# Binding a mixed acidic and hydrophobic surface on YceD

A surface that mixes charged and hydrophobic side chains poses a chemical problem: covering its nonpolar patches releases water, but polar groups buried along the way need new partners. The target here, large ribosomal RNA subunit accumulation protein YceD from Comamonadaceae, presented such a surface to a 66-residue minibinder with two helices. All structures and binding outcomes below came from computation, and none was measured.

Target sequence: MAHTEFNPRHLLVEVFANEGASLQQVAPLAQMERLVESVQGSVEGLNVQWRAQGETRVQRYGAKPQVWLHLQASAHVPMTCQRCLSEASIPLEIDQSYRFVATENEALDEDEDSEEDILVLSRDFDVLELLEDELIMALPPIPKHDQCPQAPSFEAADDDFSGGEQAKPNPFAVLQKLKREGGT

Starting binder: QSSYGRRGLERFLERYEERYEQFQEALEEDPGLTPRLKEALEQRFIALAFNDYGYFQRRFERRHQQ

In silico complex, binder last:
């Protein structure tokens, strides 16, 4: 009963991984409130096709099994093309893997050679929230058509612009340093 | 106590840092963008990213309040 039915909003990740289970669903974009705020145009009738797969891995004989979650998704979202100012249908593709560890301290102490995200194991994990976060992160910072159907709205080059601008501090790097120094 | 945790929040910040660097490179390499449009796009990128960060920060703080 419970171990064969998985709720994506309240996922028992360790059980999901131990069973090698998967979920595959189609979710309406309109249910993703934060994503809808980040796009332009109607999302009515638009969907995300997504799949989550759990896995355990044993890196060496006798080692503790690693808990993994693999998330794949695809969608098209409406955005305003920044070259021609007409609507563009922007494809989003997600293909991410997450390794779960038992505690926050373990997550901080792990060797960070991996490019996969490390998350803290939970008995109540919201995969749909994760999916929305990943879709928002996949939005292009400068949305554009591959080929605009209309002439661009903005003119080319400004000769008065100096290319010698100083490198600006990355505002997110500053936030990272403050957060790490305040953590204990 | 669901979803992320401190490490997950830190991972998202690392991804925003990487995206900002990629965004700056894309602005420099796009010949169709005027300097004023580049500035407007940067302000929009920063505003949207900070809205998302505020969401995660509030959620992280609620988990650890008490």
């Amino acid at each position: 009963m419970a171990h064969t039915e998985f709720n994506p909003r309240h996922l028992l990740v360790e059980v999901f991984a131990n069973e090698g289970a998967s979920l595959q669903q189609v979710a309406p974009l309109a249910q993703m409130e934060r994503l809808v705020e980040s796009v332009q145009g109607s999302v009515e009738g638009l969907n995300v096709q997504w799949r989550a797969q759990g896995e355990t891995r044993v890196q060496r004989y006798g080692a503790k099994p690693q808990v993994w979650l693999h998330l794949q998704a695809s969608a098209h979202v409406p955005m305003t093309c920044q070259r021609c100012l007409s609507e563009a249908s922007i494809p989003l593709e997600i293909d991410q893997s997450y390794r779960f560890v038992a505690t926050e301290n373990e997550a901080l102490d792990e060797d960070e050679d991996s490019e996969e995200d490390i998350l803290v194991l939970s008995r109540d994990f919201d995969v749909l929230e994760l999916l929305e976060d990943e879709l928002i992160m996949a939005l292009p910072p400068i949305p554009k058509h591959d080929q605009c159907p209309q002439a661009p709205s903005f003119e080319a080059a400004d000769d008065d612009f100096s290319g010698g601008e100083q490198a600006k501090p990355n505002p997110f790097a500053v936030l990272q340093k403050l957060k790490r120094e305040g953590g204990t | 106590q669901s979803s992320y945790g401190r490490r997950g929040l830190e991972r998202f910040l690392e991804r925003y840092e990487e995206r900002y660097e990629q965004f700056q490179e894309a602005l420099e390499e796009d010949p169709g963008l005027t300097p004023r449009l580049k500035e407007a796009l940067e302000q929009r990128f920063i505003a949207l990213a900070f809205n998302d960060y505020g969401y995660f920060q509030r959620r992280f703080e609620r988990r650890h309040q008490q």

Each design made one substitution in the binder and was compared with the baseline, the best design up to that point.

## The M137 patch and the F161 loop

R19W, in helix 1, was disfavored by the calculation. The arginine had rested against target M137 and hydrogen-bonded to the backbone of target L139, whereas the tryptophan design could not be placed reliably. A rigid indole probably could not reproduce arginine's reach to that backbone.

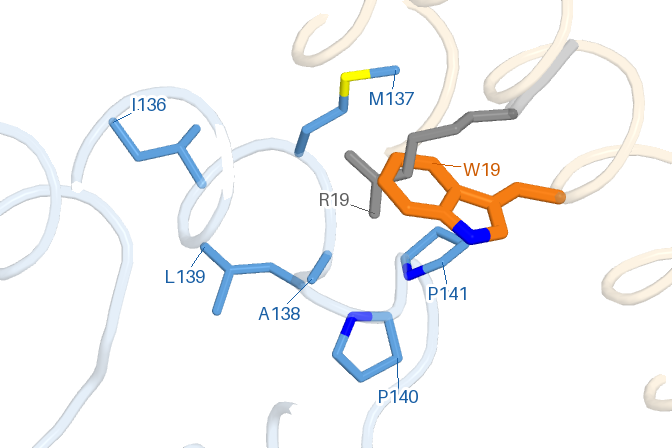
Binder R19W near target M137 and L139, with the old side chain gray, the new one orange and target residues blue, as in all close-ups. Each close-up shows one of several predicted models, with close polar atoms joined by dashes; the discussion ignores those that don't recur across predictions.

For P35R, early in helix 2, the predicted effect was negative. Proline had lain against target F161, and with arginine the binding mode became uncertain. Proline suits the first turn of a helix and offers a compact nonpolar surface, so either property may have been missed.

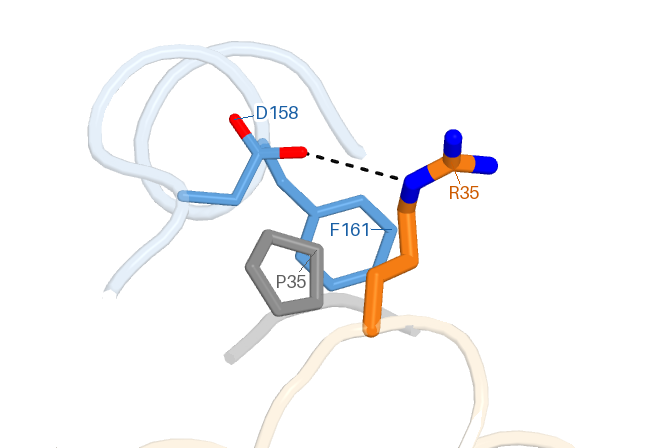
Binder P35R near target D158 and F161.

R15L underperformed in silico, also without a dependable model of the complex. In helix 1, R15 had formed salt bridges with target D117 and E134 while touching M137. Leucine could plausibly cover a methionine, but it offered the carboxylates no partner.

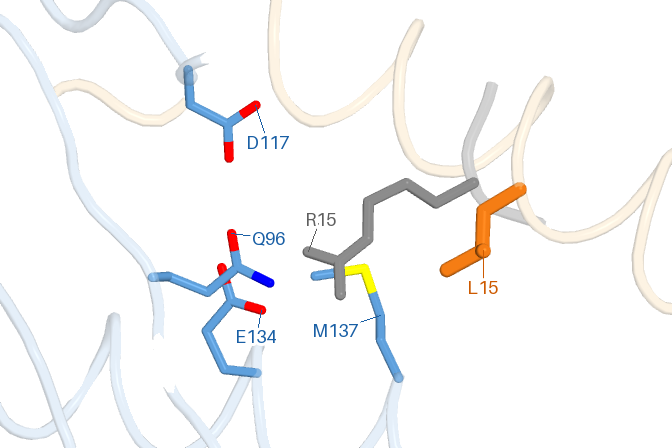
Binder R15L among target D117, E134 and M137.

## The start of helix 1, beside E104

R6H left the predicted affinity essentially unchanged. Arginine and histidine both hydrogen-bonded to target E104 through the binder's backbone, an interaction that needs no particular side chain.

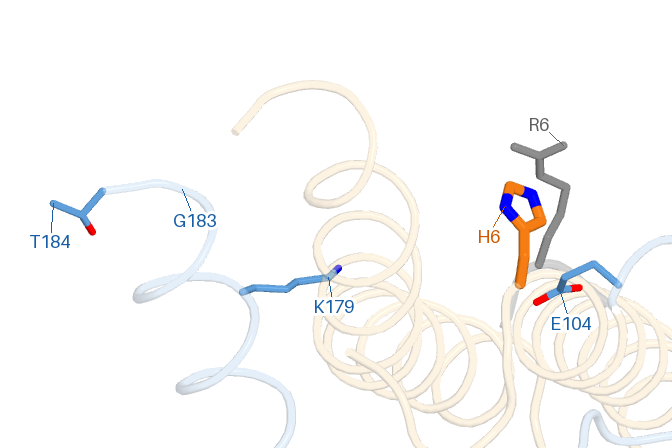
Binder R6H near target E104 and K179.

R6W likewise tied with the baseline by the score. The backbone bond persisted, the indole lay against target E104 and K179, and binder R7 reached target L108. The added contact brought no clear benefit, so R6 stayed.

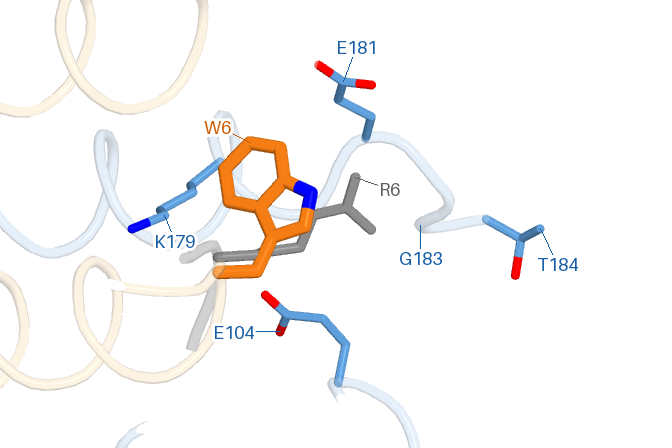
Binder R6W near target E104 and K179.

R7H was expected to enhance affinity and became the baseline. Histidine kept arginine's backbone bond to target E104 and its contact with A107, while adding packing against D111 and I118 and a hydrogen bond to D111. A compact ring that can both pack and hydrogen-bond appeared to suit this partly polar niche. Elsewhere, binder I46 gained contact with target P171, while binder E17 and F50 lost contact with target A173 and F172, respectively.

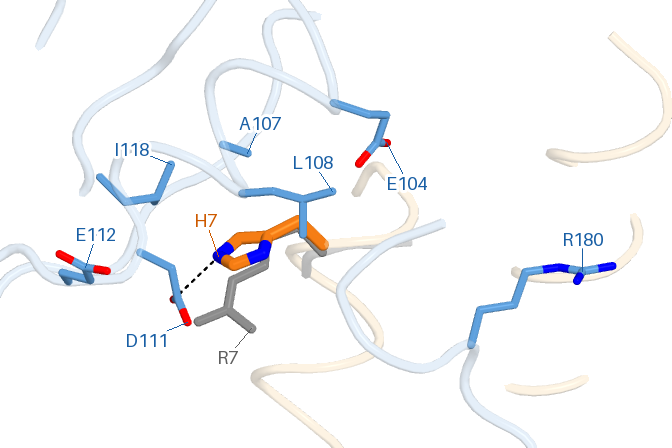
Binder R7H among target E104, A107, D111 and I118.

## Along the faces of both helices

L48I, in helix 2, was inferior by the score. Leucine had only grazed target E37 and S38, yet its isomer left the complex poorly defined. Such light contacts did not explain the result, though isoleucine's branching close to the backbone may have fitted the helix less well.

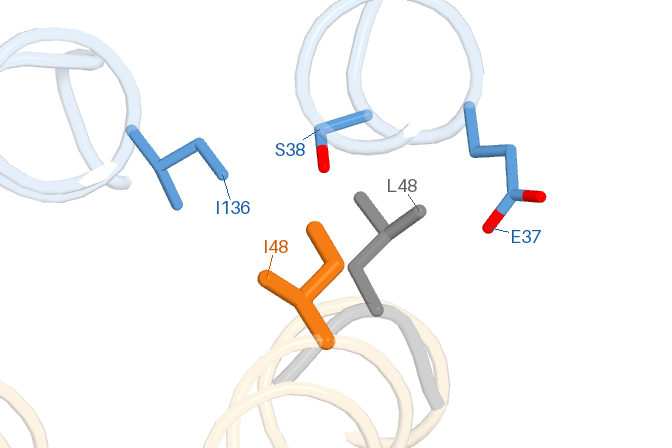
Binder L48I near target E37, S38 and I136.

The calculation disfavored R19M. Methionine settled against target M137 but gave up arginine's hydrogen bond to the L139 backbone. Together with the tryptophan result, this suggested that the position needed a long hydrogen-bond donor more than hydrophobic bulk.

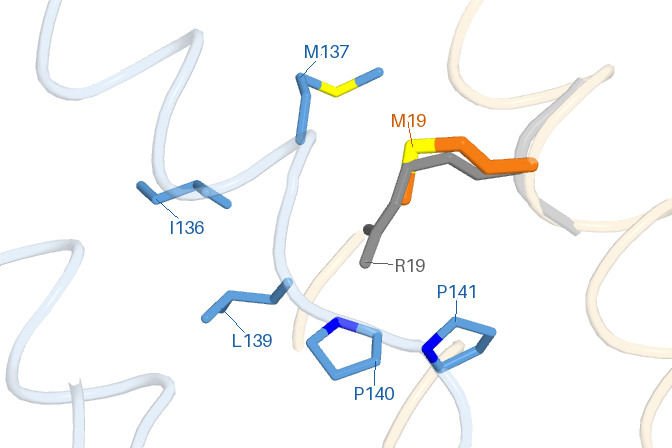
Binder R19M near target M137 and L139.

E17Y, in helix 1, had a neutral predicted effect and was not kept. Tyrosine preserved glutamate's hydrogen bond to target Q176 and added packing on F172 and Q176. Binder F45, I46 and F50 gained contacts around target P169 to F172, while binder Y20 and E42 lost some nearby, so the gains and losses may have cancelled.

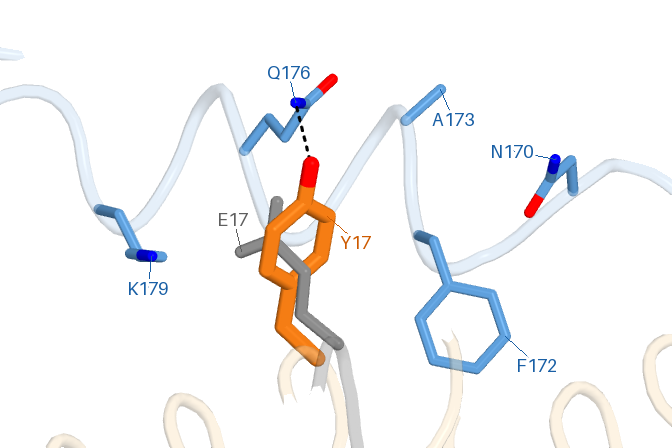
Binder E17Y near target F172 and Q176.

R11G was expected to reduce affinity sharply. The arginine had formed salt bridges with target D111 and D117, and without it no trustworthy binding mode emerged. Glycine removes the charge and also tends to destabilize helices, and this design could not separate the two effects.

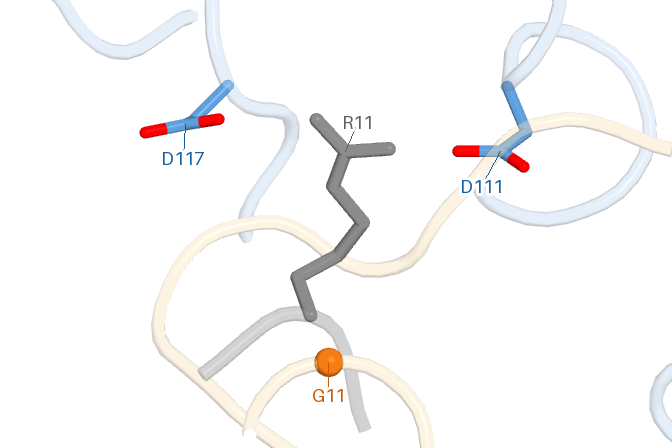
Binder R11G near target D111 and D117, with the variant laid onto the earlier design's pose.

## The Q82 loop and the binder's N-terminus

L37R outperformed the baseline in silico and was carried forward. Near the start of helix 2, leucine had merely brushed target Q82. Arginine hydrogen-bonded to the Q82 backbone and lay against target L85, apparently using both its polar tip and its aliphatic stem. Contacts also changed farther away: binder R11 gained a salt bridge with target E134, and binder H7 traded packing on target I118 for a bond to its backbone. Binder R59 lost a salt bridge with target D133, and binder E14 came near the like-charged target D111.

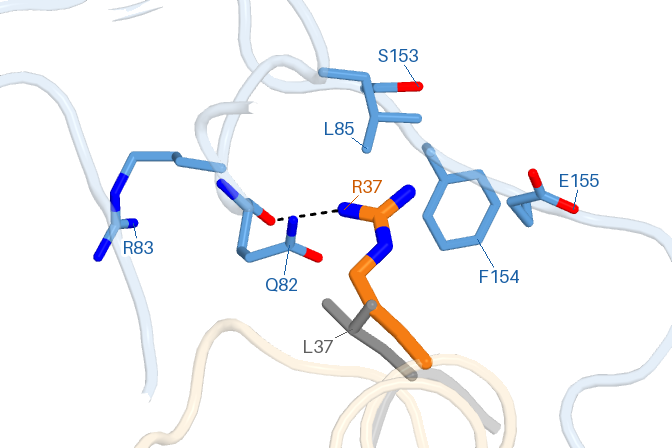
Binder L37R near target Q82, L85 and E155.

The predicted effect of R6I was positive, and it joined the baseline. Isoleucine made the same backbone bond to target E104 as arginine had, while neighboring binder H7 regained its packing on target I118. The benefit may therefore have been indirect. The contacts at position 6 did not explain why isoleucine helped when histidine and tryptophan, tried on an earlier baseline, had not.

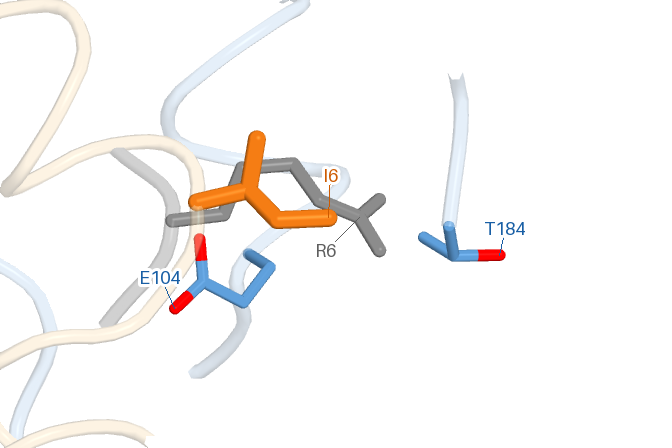
Binder R6I near target E104 and T184.

L41A, in helix 2, was strongly disfavored by the calculation. Leucine had packed against target Q82, whereas alanine made no lasting contact with the target. Binder R37 also lost its bond to the Q82 backbone, and new contacts from binder Y4 to target L119 and from R37 to target S153 did not compensate. Leucine's bulk may have helped hold the loop where the arginine could reach it.

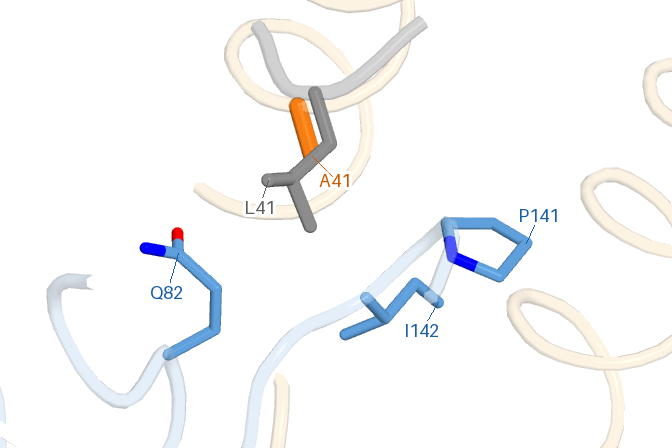
Binder L41A near target Q82, P141 and I142.

Y4L, in the N-terminal loop, was superior by the score and became the baseline. Tyrosine had hydrogen-bonded to target E129, while leucine had no persistent target contact. Binder S2 took over the bond to E129, and at a distance binder P35 gained packing on target F161 and binder R36 a salt bridge with target D158. The gain seemed to come from this resettling, since leucine itself added nothing visible to the interface.

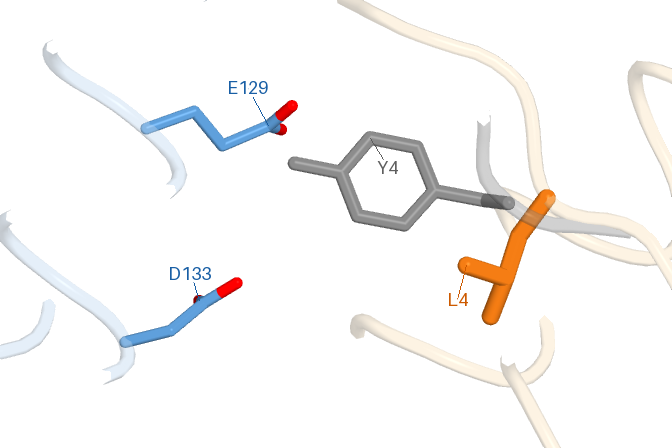
Binder Y4L near target E129 and D133.

## The charged residues of helix 2

E39R performed about as well as the baseline in silico and was not adopted. Glutamate's salt bridge with target K168 disappeared, arginine found no stable partner, and binder F60 lost contact with target T184. The bridge appeared dispensable, perhaps because binder E42 could also pair with that lysine.

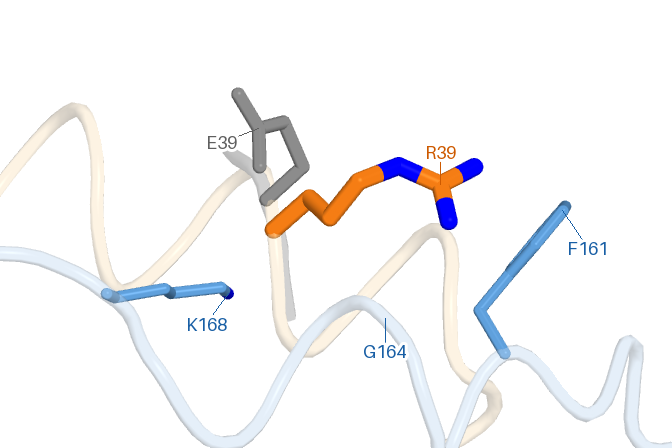
Binder E39R near target F161 and K168.

For D52L, the predicted effect was strongly negative. Aspartate had formed a salt bridge with target R34, whereas leucine packed on target I136 and the binder shifted position. Binder S3 and L41 found new contacts, but binder H7, L9 and R11 lost their packing on target L108, K179 and L119, respectively. The charge pair probably helped set the binder's alignment in a way that nonpolar contact could not.

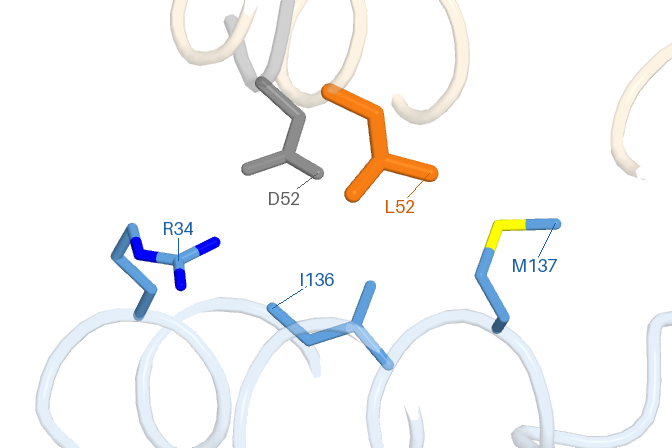
Binder D52L near target R34, I136 and M137.

R63F, near the C-terminus, was expected to reduce affinity. Arginine had packed against target E104 and formed a salt bridge with it, while phenylalanine made no sustained target contact. Binder S3 and L4 gained packing on target F125, but binder S2 lost its bond to target E129, and binder H7 lost contacts with target L108 and the I118 backbone. The salt bridge may have steadied this whole end of the interface.

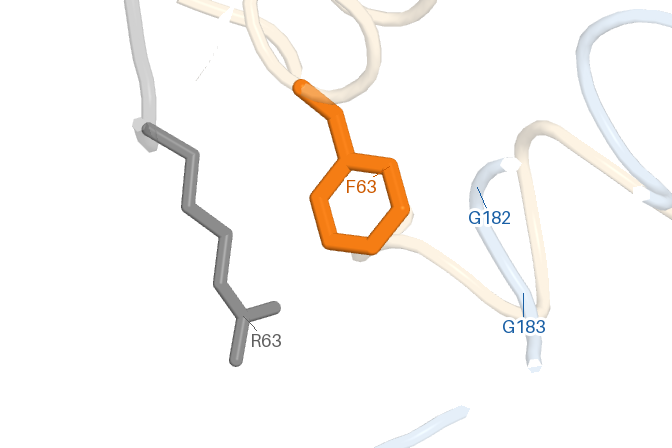
Binder R63F near target G182 and G183, with the old binder laid onto the new pose.

## What this surface asks of a binder

The best design combined Y4L, R6I, R7H and L37R. It was far superior to the starting binder by the score, and its interface was predicted with confidence.

Final binder: QSSLGIHGLERFLERYEERYEQFQEALEEDPGLTPRRKEALEQRFIALAFNDYGYFQRRFERRHQQ

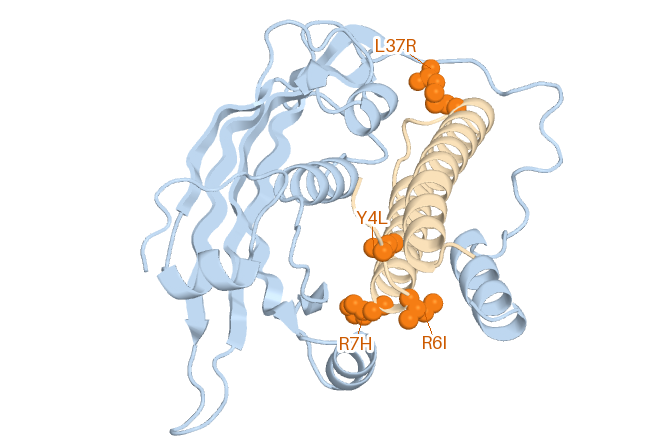
The final complex, with the target pale blue, the binder pale orange and the side chains that differ from the start shown as orange spheres.

The predictions favored a binder that answered the target's charges: arginines at binder positions 11 and 15 facing target D117 and E134, arginine at 63 facing target E104, and aspartate at 52 facing target R34. They also favored long hydrogen-bond donors where the target exposed its backbone, with binder R19 reaching target L139 and binder R37 reaching target Q82. Histidine suited binder position 7, in the mixed niche around target D111 and I118.

Among nonpolar residues, the calculation preferred leucine at binder positions 4, 41 and 48, proline at 35 and isoleucine at 6, although the effects at 4 and 6 looked indirect. Binder F12, Y16, Y20, F23, F45 and F50 covered the hydrophobic surface around target M137, P141 and F172 in the model, but their importance was never tested by substitution. Binder positions 17 and 39 each tolerated the one change tried.

The predictions argued against replacing the charged anchors with hydrophobic side chains or glycine, against shrinking binder L41, and against assuming that extra contact alone would improve a design.